Designing a minibinder against 5-formyltetrahydrofolate cyclo-ligase

A tryptophan sits among aromatic and charged side chains on the helical surface of 5-formyltetrahydrofolate cyclo-ligase from Nitrososphaeria, the target of a 63-residue minibinder. All structures and binding effects here are computed, not measured, and may be mistaken.

Target sequence: MSGNKDLLRIRFLSFRKNLSSYDVFIKSWFAQENFLNSIFFSKSKAIGVYYPILNEVQTFRIIRKSLLLKKRVCLPRMQDGKITFHSITNLNNLKTGKYNIKEPLLKVNYECENIDTLITPGIVFDRLGYRIGYGKGYYDGFLERFSKSKNNITSIGLGYEFQIILEFIPYEPHDIKLDVLITNKEIVLT

Starting binder: MELKDLTEEQKEKVIKFIKLFKEDMKKHPGMSESKKKEILRDFLITYVDYDDLDEIIEELEKL

Predicted complex (target, then binder):
Amino acid sequence: MSGNKDLLRIRFLSFRKNLSSYDVFIKSWFAQENFLNSIFFSKSKAIGVYYPILNEVQTFRIIRKSLLLKKRVCLPRMQDGKITFHSITNLNNLKTGKYNIKEPLLKVNYECENIDTLITPGIVFDRLGYRIGYGKGYYDGFLERFSKSKNNITSIGLGYEFQIILEFIPYEPHDIKLDVLITNKEIVLT
Amino acid sequence: MELKDLTEEQKEKVIKFIKLFKEDMKKHPGMSESKKKEILRDFLITYVDYDDLDEIIEELEKL
């Protein structure tokens, strides 16, 4: 069962790796445009969002426009097997952290208490809102903690159109379904 | 900052992007000029710091 997820992960990482820099920029621009024009953005006050790596959908439009509109922007930190989110005021306040991922500086690390919108990366998504990530379960653990705290958070998978498959991803009981998928071609309410 | 401040490799990447973008825009004739400029601004902001995208875009189109 996990072997099928590994095969999907390898295949779709290859598809993403083979995107040209032009395709990464343009497809990312439209994926972000779909979010920025949505009710999910207009209603958001505090957005958890990743810093893109390895041809992930870029998030810099979301970050810049959110900061311009005085929304709280929170980037992830990876520590001790957990993901936590910390506010930033600009992209210059980052350091290279675990797994070569840029993350907020500790001296300005006000952990975000009230994220209402979470932009999550993924390698593969299905139309039910499940995803395959890098295999560490950080976002699933984060979302599970928030569902138990009774804080409503809108979880959004941000991806390229080819990353949504028609088949169903094998689920484990601890996997958390995303509320929305957004790509450069569509918004999917799961 | 001006285009001459870029390395030759950076200039080649910018010119290549502009050519590909122009070809793509032929396939999307309904896109507003405002949106096209917004896309180009978002691409160029990593290379130049400018409030006036129109002048930068016009200069690049001469290349």

The tryptophan is target W29, which the binder's second helix meets while its first helix lies against target Y22. Each step makes several swaps in the reference, meaning the best design so far, initially the starting binder.

1. Would you rate F17→Y with F43→H as positive, negative or null for predicted affinity? Strongly negative. In the reference, binder F17 in the first helix rests against target Y22, F25 and I26, and binder F43 in the second meets target F25. The variant cannot be placed reliably on the target. Both swaps add polarity to an oily contact, which may be the cost.

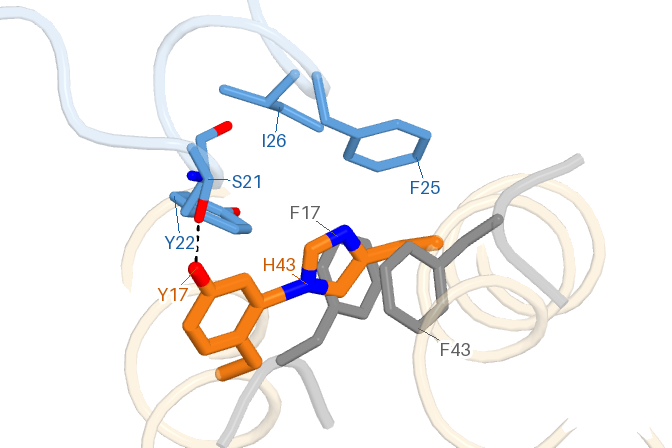
F17→Y and F43→H near target Y22, F25 and I26, with old side chains gray, new ones orange and target residues blue. These views use one predicted model apiece and draw its polar contacts as dashes; the text follows the consensus of the predictions, so the two can differ.

2. Is the variant with E38→Y, I39→V and F43→W predicted to be the better binder? No, far worse. Binder E38 lies on target W29 and forms a salt bridge with target R61, while binder I39 covers target W29 and F30. No dependable binding arrangement emerges. Losing the charge, shortening I39 and enlarging the ring at 43 could each disturb the second helix's fit.

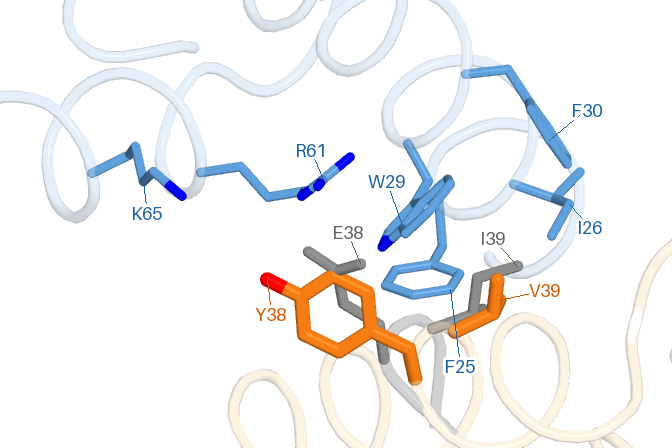
I39→V and E38→Y near target W29, F30 and R61.

3. Is predicted binding better after E38→Q, D42→L and F43→M, or not? It is much worse, and the binder's position is again uncertain. In the reference, both binder acids pair with target R61, and D42 also hydrogen-bonds to target W29. Neutral replacements cannot make those salt bridges, a plausible explanation, although the ring facing target F25 disappears too.

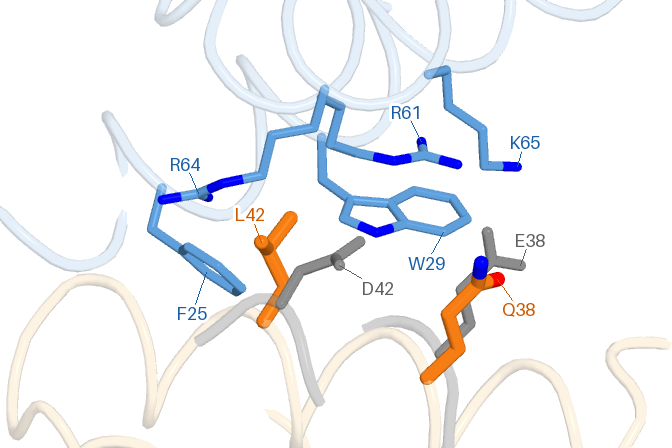
D42→L and E38→Q near target W29, R61 and R64.

4. How does the variant with L20→R, F21→Y and E61→Q fare against the target? It is predicted to fare better, and becomes the reference with all three swaps. Binder L20 simply leans on target Y22. Arginine keeps that contact, hydrogen-bonds to target S20 and the Y22 backbone, and forms a salt bridge with target D23. Binder Y21 gives up target I26 and only grazes Y22, while binder 61, in the third helix, has no lasting contact either way. Elsewhere, binder H28 reaches target F30, and binder I39 shifts from F30 to F25. Arginine's long stem and charged tip seem suited to this polar edge, but its contribution is not isolated.

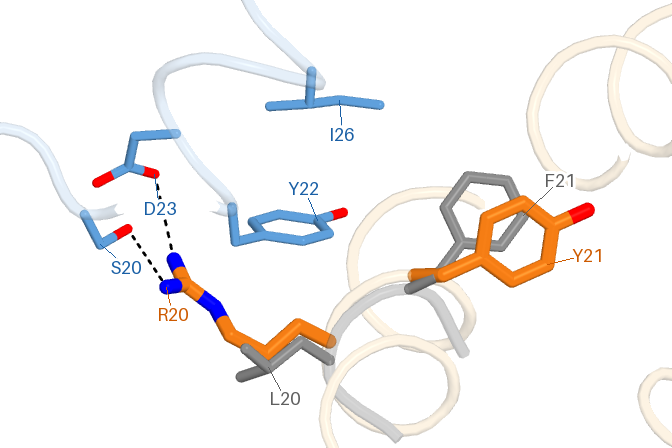
L20→R and F21→Y near target S20, Y22, D23 and I26.

5. What do the binder swaps E33→N and K37→R do to recognition of the target? Predicted recognition suffers. Neither second-helix position holds a steady target contact before or after. Binder R20 loses its bond to the target Y22 backbone and binder H28 leaves target F30, so the effect may be indirect, but the contacts do not show a cause.

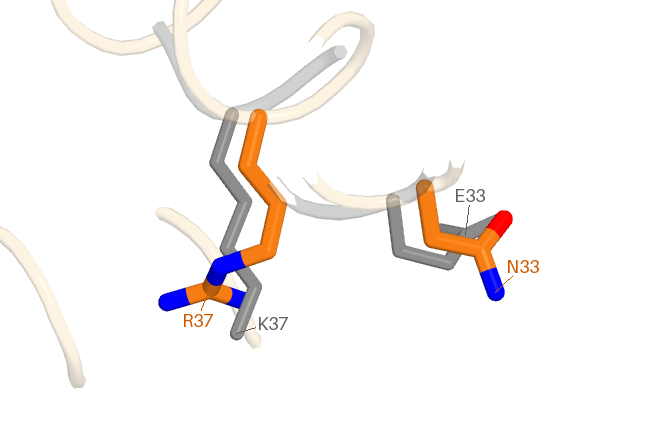
Binder E33→N and K37→R, with no target residue close enough to draw.

6. Do R20→L, Y21→F and M31→L give a better, worse or equivalent binder? Roughly equivalent, by prediction, so the reference stays. Binder L20 keeps only the contact with target Y22, and binder F21 regains target I26. In the loop, leucine at binder 31 touches target F30 as methionine does. Undoing two swaps from step 4 thus costs little in this combination, which cautions against crediting arginine alone for that gain.

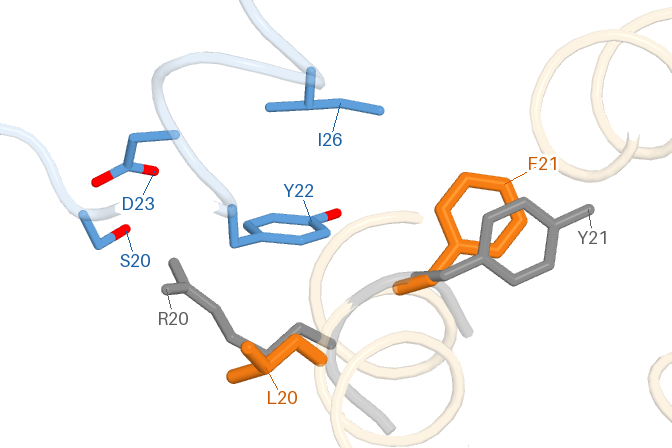
R20→L and Y21→F near target S20, Y22, D23 and I26.

7. Are K35→H and E38→I positive, negative or null for affinity? Very negative, the prediction says. Binder K35 forms a salt bridge with target E33, which histidine scarcely reaches. Binder I38 still lies on target W29 but lacks glutamate's bridges to target R61 and K65, and binder D42 loses its bridge to target R64. Covering the tryptophan apparently cannot make up for the missing charge pairs.

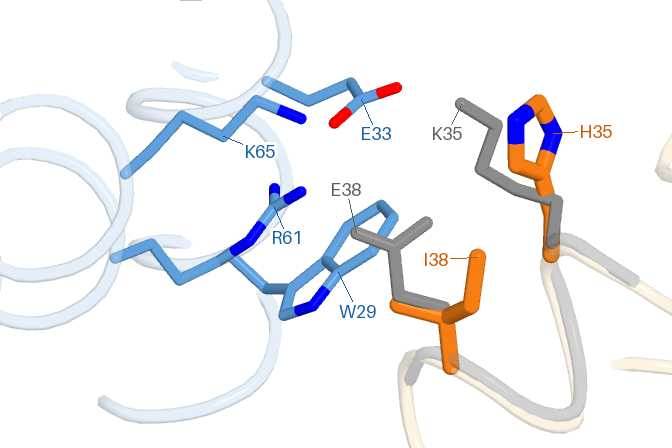
E38→I and K35→H near target W29, E33, R61 and K65.

8. Is the variant with R20→Q, F43→V and I45→L predicted to bind better? No, worse. Binder Q20 stays against target Y22 but loses arginine's polar bonds. In the second helix, V43 still meets target F25 and L45 still meets target R64. Since step 6 tolerates losing those polar bonds, the small valine is a reasonable suspect, though an unproven one.

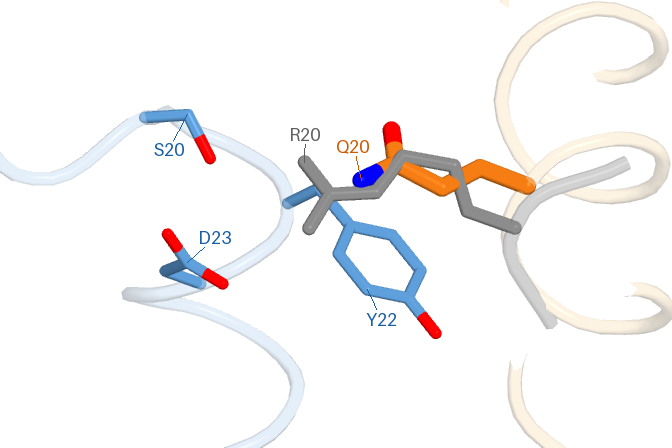
R20→Q near target S20, Y22 and D23.

9. After F17→Y, K35→E and I45→F, is binding expected to be better, or not? Not better, and worse by a wide margin. Binder Y17 keeps target Y22 but loses F25, and binder F45 lacks isoleucine's contact with target R64. At binder 35, a salt bridge gives way to an acid close to target E33. That repulsion probably adds to the cost of the lost packing.

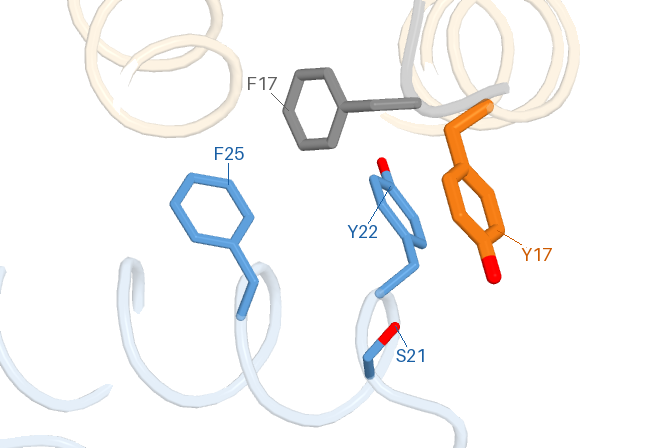
F17→Y near target S21, Y22 and F25.

10. How does the variant with F17→Y and I39→M compare with the reference? Its predicted binding is weaker. Binder Y17 gains a hydrogen bond to the target Y22 backbone but again leaves F25. Binder M39 keeps isoleucine's contacts with target F25 and W29 and extends to I26 and F30. Wider coverage does not ensure a gain, perhaps because the ring contact with F25 matters more, or because flexible methionine is costly to hold still.

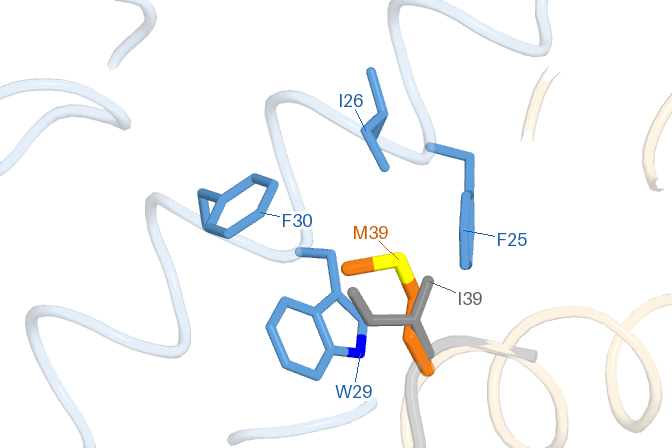
I39→M near target F25, I26, W29 and F30.

11. How do R20→S, Y21→R and I39→R affect recognition? It suffers badly in the prediction, which finds no trustworthy placement. Serine is probably too short to replace binder R20 at target Y22 and D23, and binder 21 gains a charge where it only brushes Y22. Arginine at binder 39 would put a charge against target F25 and W29, where burial is likely to be costly.

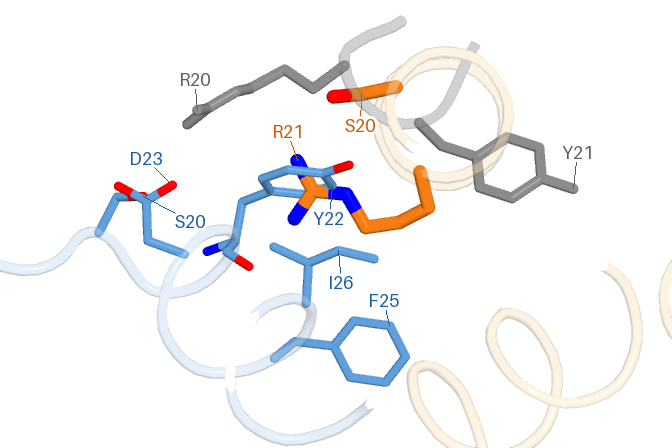
R20→S and Y21→R near target S20, Y22 and D23, with the variant laid onto the reference's pose.

12. Taken together, do M31→Q, K35→F and E38→Q make a better binder, a worse one or an equivalent? A far worse one, as modelled. Binder Q31 lets go of target F30. Binder F35 spreads over target W29, F30 and E33 but cannot form lysine's salt bridge. Binder Q38 keeps target W29 without the bridges to R61 and K65. As in step 7, nonpolar contact seems a poor substitute for these charges.

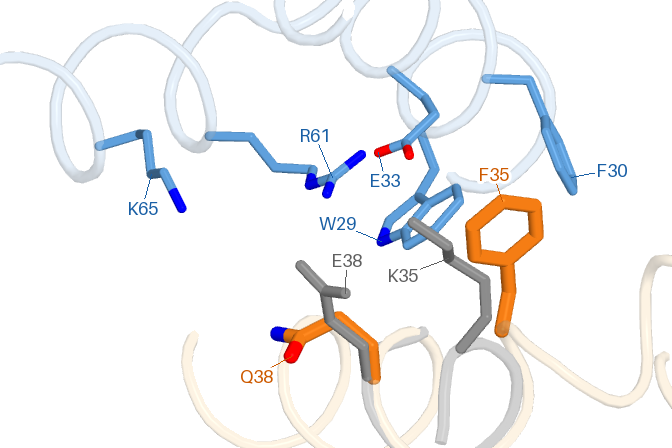
K35→F and E38→Q near target W29, F30, E33, R61 and K65.

13. How would you rate F17→W, R20→K and I39→L for affinity: positive, negative or null? Negative, most likely. Binder W17 retains target Y22 and F25. Binder K20 keeps its hold on target Y22 but loses S20 and D23, while binder L39 adds target I26 and F30. Elsewhere, binder K35 comes close to the like-charged target K65, and binder D42 no longer rests against target R61. The larger ring or the leucine may be nudging the second helix out of place.

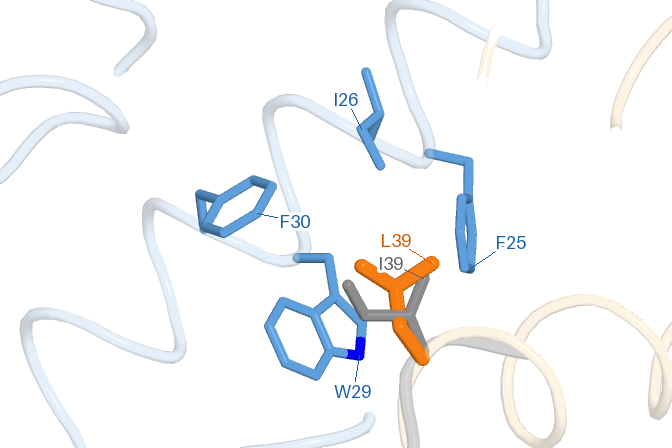
I39→L near target F25, I26, W29 and F30.

14. Is the variant with I18→F and F43→Y predicted to be the better binder? Yes, and both swaps are carried into the new reference. Binder 18, in the first helix, has no stable target contact as either residue, and binder Y43 meets target F25 just as phenylalanine does. Binder R20 loses its backbone bond to target Y22, binder H28 leaves target F30, and binder I39 leaves target F25. The contacts do not explain the gain, though better packing within the binder is one possibility.

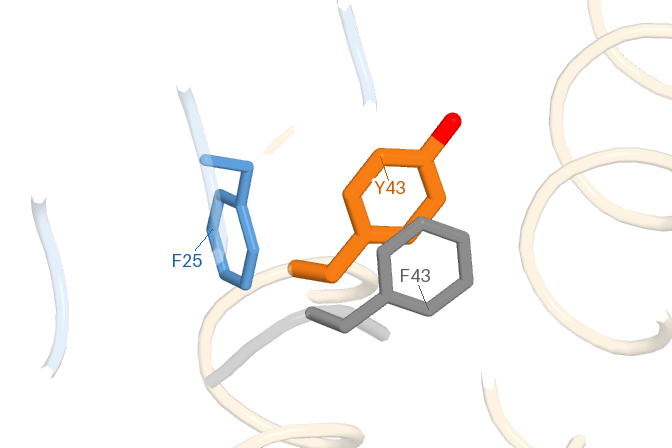
F43→Y beside target F25.

15. Does predicted binding improve after R20→I, D24→W and D42→H, or not? It gets much worse, with no convincing bound arrangement. In the reference, binder R20 pairs with target D23, binder D24 hydrogen-bonds to target Y22, and binder D42 bonds to target W29 and R61. The swaps remove charged anchors from both helices and add bulk at 24 and 42, any of which could unseat the binder.

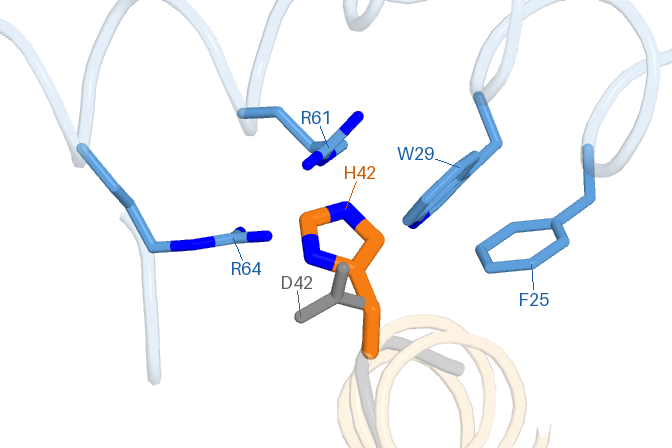
D42→H near target F25, W29, R61 and R64, with the variant laid onto the reference's pose.

16. Could you describe how the variant with K35→Y and I39→W fares against the target? It is predicted to fare far worse, and its placement is unreliable. Binder K35 and I39 both lie against target W29, with the lysine also pairing with target E33. Two large rings would plausibly crowd the tryptophan, and tyrosine cannot replace the salt bridge.

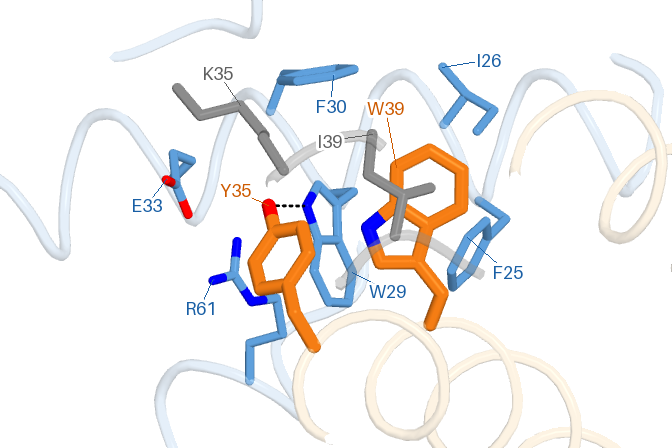
I39→W and K35→Y near target W29, F30 and E33.

The best design is the one from step 14, carrying L20→R, F21→Y and E61→Q together with I18→F and F43→Y. It is predicted to bind far better than the starting binder, and its interface is modelled with confidence.

Final binder: MELKDLTEEQKEKVIKFFKRYKEDMKKHPGMSESKKKEILRDYLITYVDYDDLDEIIEELQKL

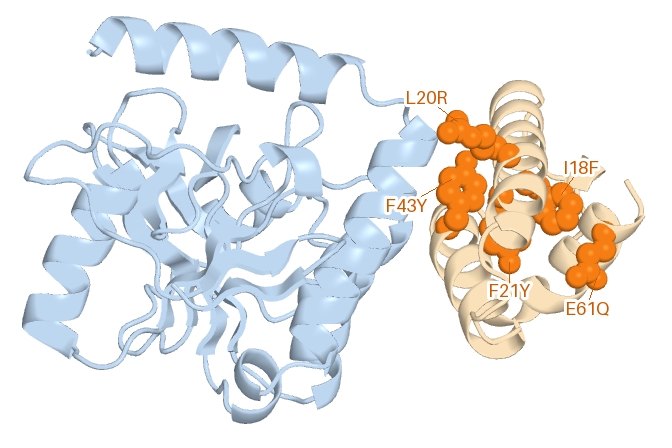
The final complex, with the target pale blue, the binder pale orange and side chains that differ from the start as orange spheres.

The predictions favor a nonpolar core with matched charges around it, although no swap is tested alone. Around target W29, they favor a compact isoleucine at binder 39, a lysine at 35 to pair with target E33, and acids at 38 and 42 to pair with target R61, with D42 also hydrogen-bonding to W29. Around target Y22 and F25, they favor phenylalanine at binder 17, tyrosine at 43 (tested alongside F18) and aspartate at 24 to hydrogen-bond with Y22. Binder 20 needs a side chain that can lie along Y22: arginine also reaches target D23, but leucine appears workable. Methionine or leucine at binder 31 covers target F30.

The predictions argue against neutralizing or reversing the charges at binder 35, 38 and 42, since every variant that does so fares far worse. They also disfavor a charge or a large ring at 39, tyrosine or tryptophan at 17, and giving up a salt bridge for broader nonpolar contact.